Substitutions in a nanobody against a DUF1569 protein

The starting design is a 126-residue nanobody that sits against loops and helices of a DUF1569 domain-containing protein from an Acidobacteriota bacterium. The structures and binding effects described here may be believable, but all are computed rather than measured.

Target sequence: MKSLFDKSSRESLIQRMQKLDAQTPPKWGKFNSGQMLAHLSDSLRMAQGKLSVAPRISPLRIWPINSLIIYWMPFPKGAPTAPELISRPAGSIDQERTDLAGLIDEFSTRSSQTDWPEHPAFGRLNAQDWSVLAYKHIDHHLTQFGV

Starting nanobody: QVQLVESGGGLVQPGGSLRLSCAASGSSSDVVLWGWYRQAPGKQRELVAHILRGGIIAYADSVKGRFTISRDNAKNTVYLQMNSLKPEDTAVYYCNEYTPEELFAFWEGEDPETSWGQGTQVTVSS

Predicted starting complex, target first:
């Protein structure tokens, strides 16, 4: 199972991030590469509790459907971009890459944490759920950009 | 262009039963999740029950043991059997359906663009 607690998974994501440049176009959606990296950084700040996002009424919140989606549902192409997590104007691609890599590394230190924030769409999640979800989110957006 | 038509609501006494139907036309072949929601006056729409393609079901805690969701694939129709009705169940009931893309919109913090029908009123007299 790929997750942000797994070293091999993190190394793979970071190598894929190295292939982006400021001009890499998305395969779908309206992000540029810097905005996409900033969006992922904000999602990890949300997982730290440092960025508050309002809960949504969502079919993803109720067990067992939430668990099936986290662990088994294939990545859909063309998913809409969330405006509440639209990053501020992004910095340089190099700075955004560095910031996200640091957030991934910080996330990996929290495998024993028990007091995770509530996910706005999925509700209450444990450390493993968060780590799998965060991996899938980063993988989805890197795939959005062909890396 | 999905069109959803809810029916089967009405006025019922506490402890009574109703069966709601949701007929869908124009559904995408990619739909994987069907569900019922409700909205009482002055409140947010809330989730009641969902059924995945393949038959896995989830219920809100407030309706477990009293409500049953089902789907007839041949009729493209979703049902909600409501038993042991309480005044708290009074609401307009809506159905919806979702593709994987629409489910991931919730993941990203969006409300996906979906078509809601007019709903069907359920009133449980106190």
């Amino acid at each position: 199972m790929k997750s942000l607690f797994d070293k091999s998974s993190r190394e793979s994501l970071i190598q894929r991030m190295q292939k982006l440049d400021a001009q890499t176009p998305p395969k779908w959606g309206k992000f540029n590469s810097g905005q996409m990296l900033a969006h992922l950084s904000d999602s990890l700040r949300m997982a730290q509790g440092k960025l508050s996002v309002a809960p949504r009424i969502s079919p993803l919140r109720i067990w067992p459907i939430n668990s099936l989606i986290i662990y088994w549902m294939p990545f859909p192409k063309g998913a809409p971009t969330a405006p509440e997590l639209i990053s501020r104007p992004a910095g340089s691609i190099d700075q955004e890459r560095t910031d996200l890599a640091g957030l991934i590394d910080e996330f990996s230190t929290r495998s024993s944490q028990t007091d995770w924030p509530e996910h706005p769409a999925f509700g209450r999640l444990n450390a493993q759920d968060w780590s799998v979800l965060a991996y899938k989110h980063i993988d989805h957006h890197l795939t959005q950009f062909g890396v | 262009q999905v069109q959803l038509v809810e029916s089967g609501g009405g006025l019922v006494q506490p402890g009574g039963s109703l069966r709601l139907s949701c007929a869908a036309s124009g559904s995408s072949s990619d739909v994987v999740l069907w569900g019922w929601y409700r909205q009482a006056p002055g409140k947010q729409r809330e989730l009641v029950a969902h059924i995945l393609r393949g038959g896995i079901i989830a219920y809100a805690d407030s309706v477990k043991g009293r409500f049953t969701i089902s789907r007839d694939n041949a009729k493209n129709t979703v049902y909600l059997q409501m038993n042991s009705l309480k005044p708290e169940d009074t609401a307009v009931y809506y159905c919806n359906e979702y593709t994987p893309e629409e489910l991931f919109a919730f993941w990203e913090g969006e409300d996906p663009e979906t078509s809601w029908g007019q709903g069907t009123q359920v009133t449980v007299s106190s």

Numbering is sequential along each chain and follows no antibody scheme. The binder's CDR2 lies against target Pro59, Ile62, Ile65 and Leu68, while CDR3, which includes positions 98 to 111, supplies most of the interface. Each design modifies the incumbent, the best design so far, and substitutions always refer to the binder.

Problem: Would the I57T and E110F design be preferred over the starting design for engaging the target?

Solution: Yes, it is predicted to bind better and becomes the incumbent. Binder Glu110 lies against target Ala82, near the like charge of Glu84. Phe110 keeps Ala82 and adds Leu85, plausibly trading repulsion for hydrophobic packing. In CDR2, position 57 only grazes the target before and after, though its contribution cannot be separated.

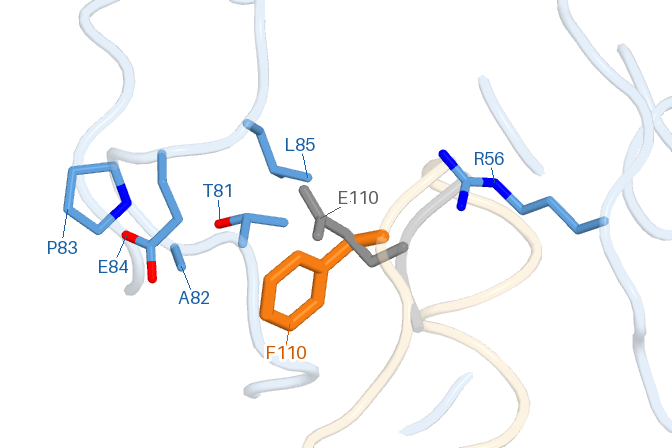
E110F beside target Ala82, Glu84 and Leu85, with the old side chain gray, the new one orange and target residues blue. In every panel, a dashed line is a polar contact in that particular model; the description keeps to bonds found in a majority of the models.

Problem: State whether L103N with F104T is favourable or unfavourable for binding.

Solution: Strongly unfavourable in the prediction, with no reliable placement on the target. Binder Leu103 ordinarily rests on target Pro59, Leu60 and Met73, and Phe104 on the stretch from Met73 to Pro76. Small polar side chains probably suit this greasy surface poorly, though the loss cannot be assigned to either alone.

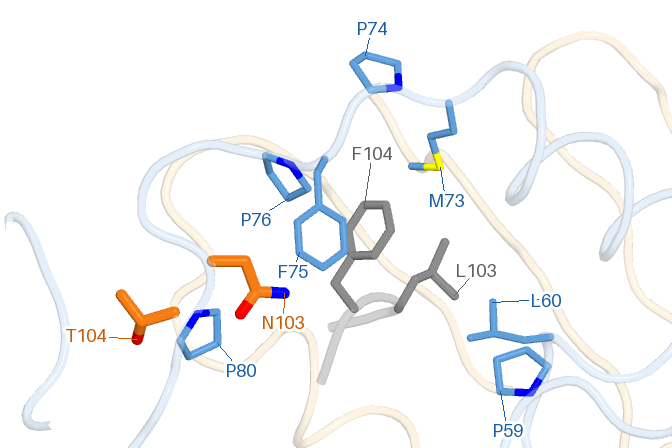
L103N and F104T, laid onto the earlier design's pose, near target Pro59, Leu60, Met73 and Pro76.

Problem: Would the F106Y and G109F design bind less well than the incumbent?

Solution: No, it is expected to bind about as well, and the incumbent stays. Binder Tyr106 meets target Ser58 and Pro59 just as phenylalanine does. Phe109 keeps the backbone hydrogen bond to target Arg56 and adds Met46, Val53 and Pro120, yet this extra packing brings no evident benefit.

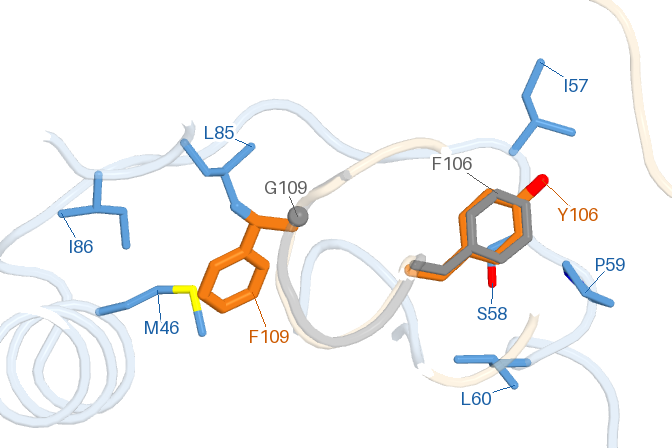
F106Y and G109F with target Met46, Ser58 and Pro59.

Problem: Estimate whether L103W with F104W improves, impairs or maintains binding.

Solution: It likely impairs binding, as modelled. Binder Trp103 exchanges target Pro59 for Ile69, and Trp104 loses Met73 while keeping Pro74 to Pro76. Both remain hydrophobic, so the difficulty may be fitting two bulky rings side by side.

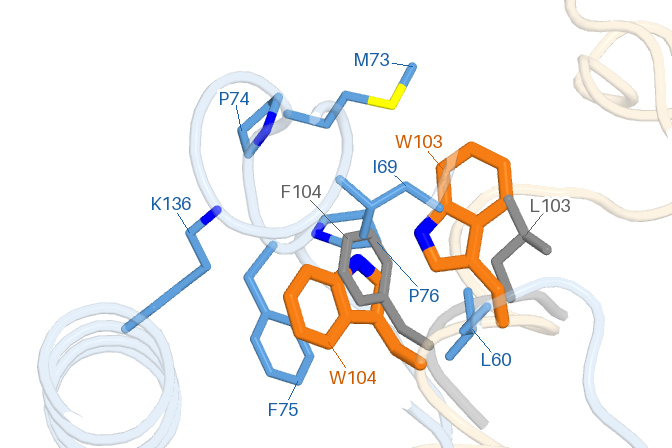
L103W and F104W with target Leu60, Ile69, Met73 and Phe75.

Problem: Does binding survive W107N and E108A intact?

Solution: No, predicted binding weakens sharply, and no trustworthy complex emerges. Binder Trp107 normally nestles against target Phe75, Phe122, Leu133, Lys136 and His137, while Glu108 hydrogen-bonds to His39, His137 and His141. The design removes a large nonpolar surface and a polar anchor together, and either loss could matter.

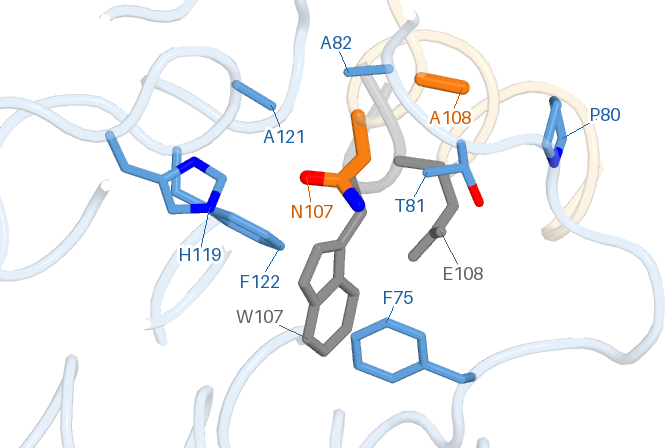
W107N and E108A near target Phe75, His119 and Phe122.

Problem: Do L52V and F104G affect how well the nanobody binds?

Solution: They do not appear to in the prediction, so neither is kept. In CDR2, Val52 retains target Ile65 and adds Leu68. Binder Gly104 gives up packing along target Met73 to Pro76, merely brushing Pro76 and Ala79. New contacts nearby, such as binder Ala105 with target Pro80, may compensate. The ring at 104 seems dispensable in this setting.

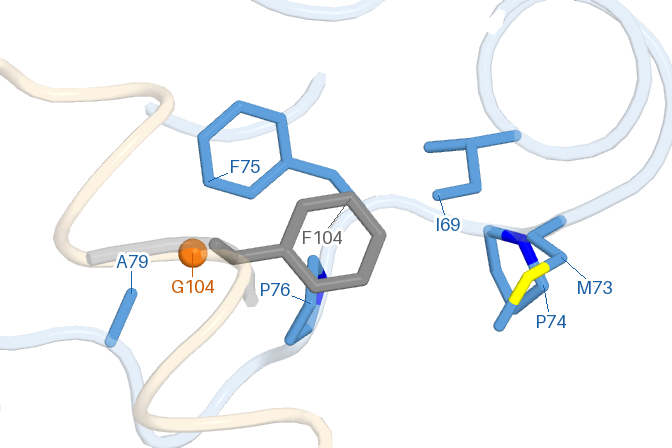
F104G with target Met73, Phe75, Pro76 and Ala79.

Problem: Would the Y98A and D111I design be preferred over the incumbent?

Solution: No, neither is predicted to bind better. Binder position 98 loses target Pro59, and Ile111 replaces a salt bridge to target Arg56 with simple packing. Gains elsewhere, including binder Arg45 against target Ile57, may offset these losses.

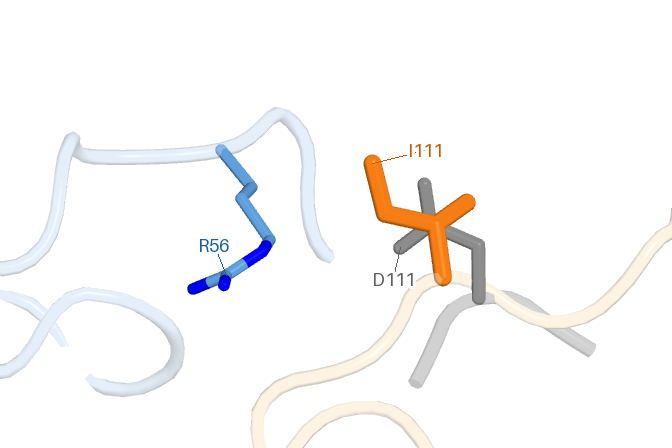
D111I beside target Arg56.

Problem: State whether L52F with E101K is favourable or unfavourable for binding.

Solution: Strongly favourable, as computed, and this design becomes the incumbent. Binder position 52 moves from target Ile65 to Leu68 and Met73, nonpolar partners suited to a phenyl ring. Lys101 keeps target Pro76 and exchanges Pro80 for Gly78, with no salt bridge to explain any benefit of reversing the charge. Binder Leu103 also gains target Ile69. The improvement belongs to the pair.

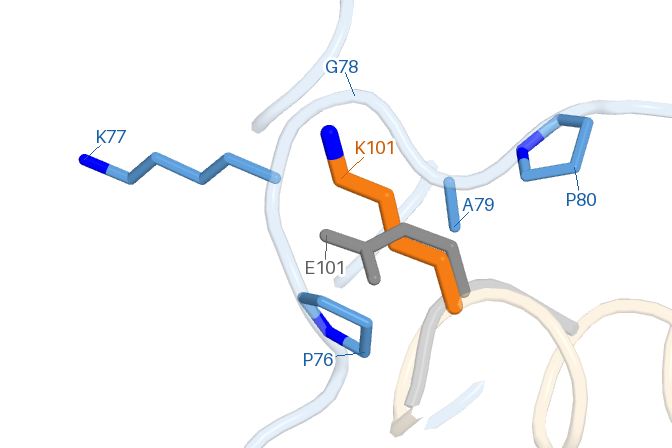
E101K along target Pro76, Gly78 and Pro80.

Problem: Would the I56T and L103F design bind less well than the incumbent?

Solution: Yes, far less well by prediction. In CDR2, Thr56 keeps target Leu68 but trades Pro64 for Ile65. Binder Phe103 leaves target Pro59 for Met73, and binder Leu47, Phe106 and Trp107 also lose contacts, suggesting a disturbed fit across the interface.

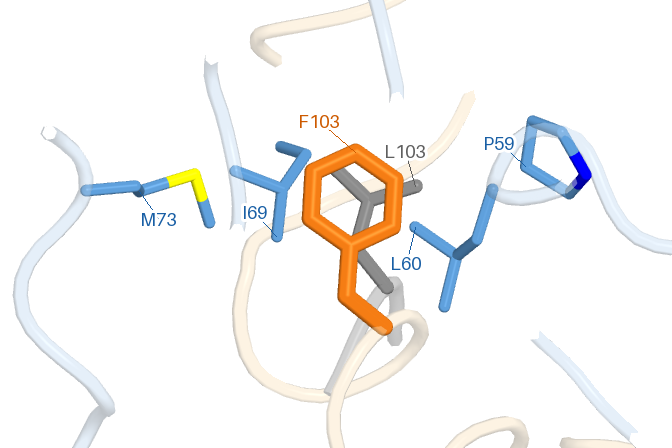
L103F among target Pro59, Leu60, Ile69 and Met73.

Problem: Estimate whether L103W with G109Q improves, impairs or maintains binding.

Solution: It likely impairs binding severely, and the modelled nanobody finds no convincing position. Binder Leu103 fits against target Pro59, Leu60 and Ile69, while the Gly109 backbone bonds to target Arg56. Position 109 has already accepted phenylalanine, so an oversized Trp103 is the likelier cause.

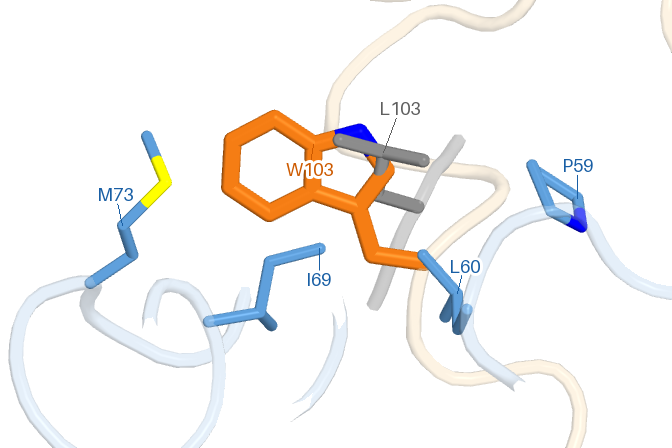
L103W among target Pro59, Leu60, Ile69 and Met73.

Problem: Does binding survive K101Y and L103Q intact?

Solution: No, it is expected to weaken greatly, and the complex is too uncertain to inspect. The design replaces binder Lys101, beside target Pro76 and Gly78, and puts an amide where Leu103 meets target Pro59, Leu60 and Ile69. Burying a polar group there is probably costly.

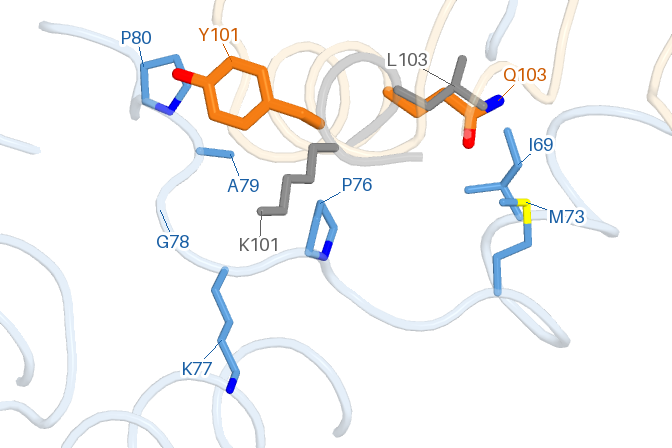
K101Y and L103Q near target Ile69, Pro76 and Gly78.

Problem: Do L103T and F106I affect how well the nanobody binds?

Solution: They seem to: predicted binding falls steeply. Binder Thr103 holds target Leu60 but loses Pro59 and Ile69, whereas Ile106 keeps target Ser58, Pro59 and Leu60. Threonine may be too short and polar, although losing the ring at 106 could also count.

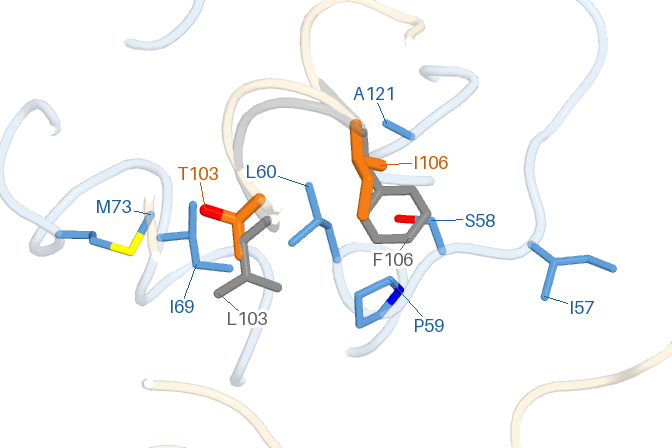
L103T and F106I with target Ser58, Pro59, Leu60 and Ile69.

Problem: Would the F52Q and F104L design be preferred over the incumbent?

Solution: No, the incumbent is predicted to bind far better, and the new design has no dependable pose. Binder Phe52 covers target Leu68 and Met73, and Phe104 covers Ile69, Met73, Phe75 and Pro76. Since an earlier design tolerates glycine at 104, suspicion leans toward the polar Gln52.

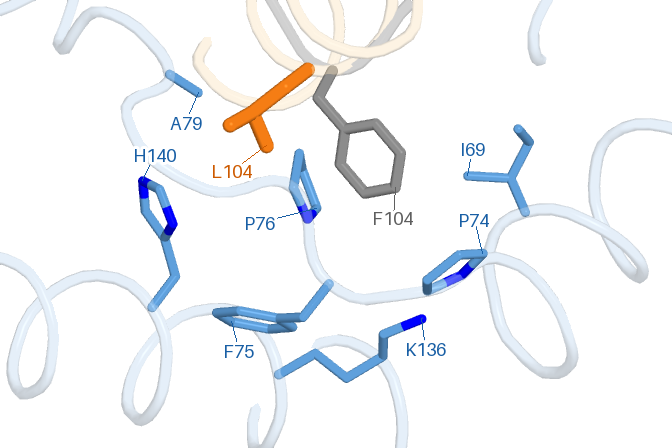
F104L near target Ile69, Phe75 and Pro76.

Problem: State whether L33F with D111W is favourable or unfavourable for binding.

Solution: Unfavourable, as modelled. In CDR1, Phe33 keeps target Pro59 but loses Ile65. Binder Trp111 spreads over target Arg56, Ser58 and Ala121, but Arg56 loses both the salt bridge and its hydrogen bond to binder Gly109. The added packing apparently fails to repay these losses.

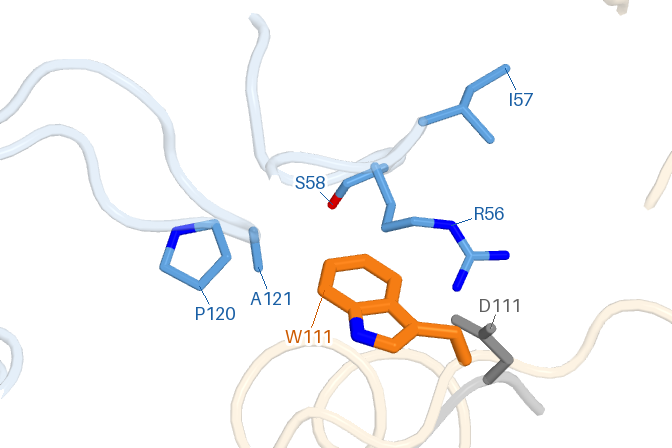
D111W with target Arg56, Ser58 and Ala121.

Problem: Would the L33W and D111Y design bind less well than the incumbent?

Solution: Yes, it is expected to bind less well. Binder Trp33 retains target Pro59 and Ile65, while Tyr111 leans on target Arg56 without a salt bridge. Binder Leu47 and Ala58 lose contacts. Because the D111I design also lacks the bridge yet holds level, aromatic bulk at either site may contribute.

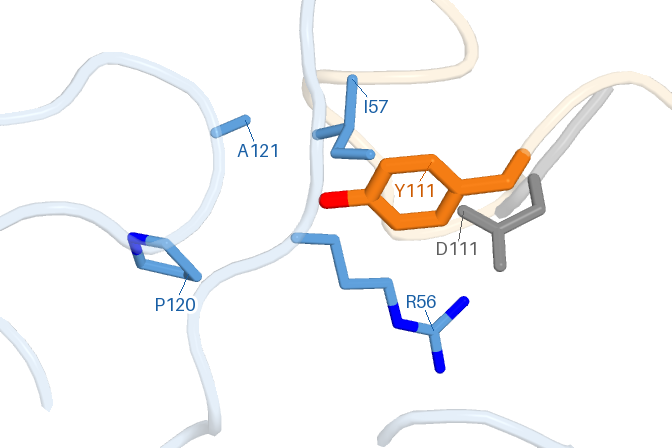
D111Y near target Arg56, Ile57 and Ala121.

Problem: Estimate whether P100A with W107I improves, impairs or maintains binding.

Solution: It likely improves binding, as computed, and becomes the incumbent. Binder position 100 shifts from target Met73 to Pro76. Ile107 keeps target Phe122 and Leu133, adds Leu60, and releases Ile69, Phe75, Lys136 and His137. The contacts alone do not explain the gain. A compact side chain may fit more easily, or removing proline may relax the loop.

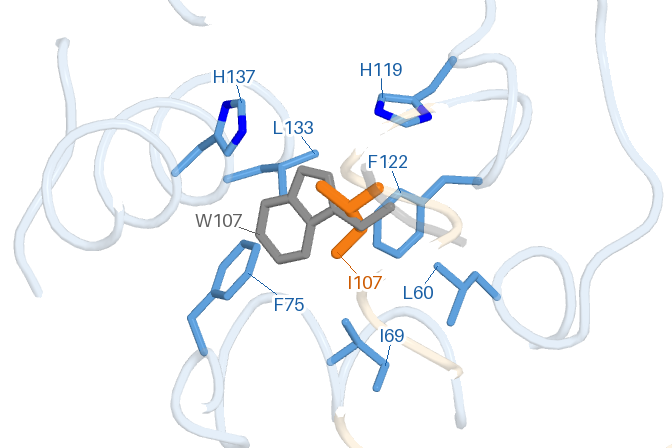
W107I among target Leu60, Phe122, Leu133 and His137.

Problem: Does binding survive L103F and F106I intact?

Solution: No, predicted binding weakens greatly. Binder Phe103 keeps leucine's partners and adds target Met73, while Ile106 loses target Arg56 and Pro59. Binder Lys101 and Phe104 also lose some partners. The two sites stay hydrophobic, so shape probably matters here.

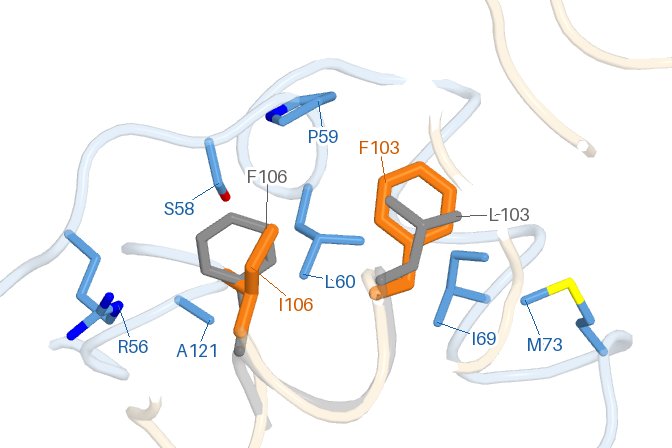
L103F and F106I with target Arg56, Pro59, Leu60 and Met73.

Problem: Do A100E and F110T affect how well the nanobody binds?

Solution: They seem to: modelled binding weakens. Binder Phe110 lies against target Pro80, Thr81, Ala82 and Leu85, whereas Thr110 only skims the target. Glu100 keeps target Pro76 and adds Met73, but brings charge to a nonpolar patch. Either change could be responsible.

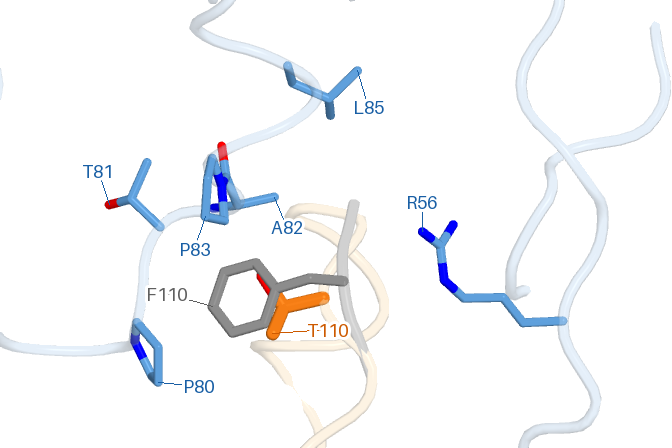
F110T near target Pro80, Thr81, Ala82 and Leu85.

The best design overall carries L52F, I57T, P100A, E101K, W107I and E110F. It is predicted to bind far better than the start, with a confidently modelled interface.

Final nanobody: QVQLVESGGGLVQPGGSLRLSCAASGSSSDVVLWGWYRQAPGKQRELVAHIFRGGITAYADSVKGRFTISRDNAKNTVYLQMNSLKPEDTAVYYCNEYTAKELFAFIEGFDPETSWGQGTQVTVSS

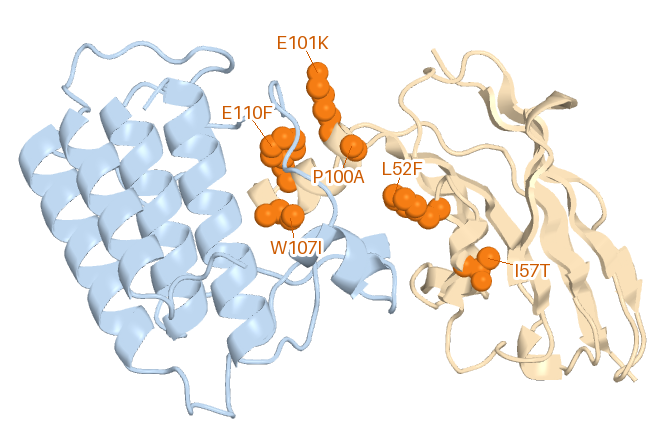
The whole final complex, with the target pale blue, the binder pale orange and side chains that differ from the start as orange spheres.

The predictions favour a binder whose hydrophobic side chains are sized to the surface around target Pro59, Leu60 and Ile69. Leucine at binder position 103 is the clearest preference: every design with a polar or aromatic replacement fares worse, although each includes a second substitution. The favoured designs also have an aromatic ring at 106, Phe52 against target Leu68 and Met73, Phe110 against target Ala82 and Leu85, and a nonpolar residue at 107 against target Phe122 and Leu133. Isoleucine serves well there alongside Ala100, and Lys101 accompanies Phe52.

Around this core, the best design keeps binder Glu108 bonded to the target's histidine cluster, and the Gly109 backbone and Asp111 paired with target Arg56. Binder positions 98, 104, 109 and 111 show some latitude, depending on the accompanying substitution. The predictions discourage combinations that put polar groups on the hydrophobic patches, place isoleucine at 106, strip 107 and 108 together, or set aromatics at both 33 and 111.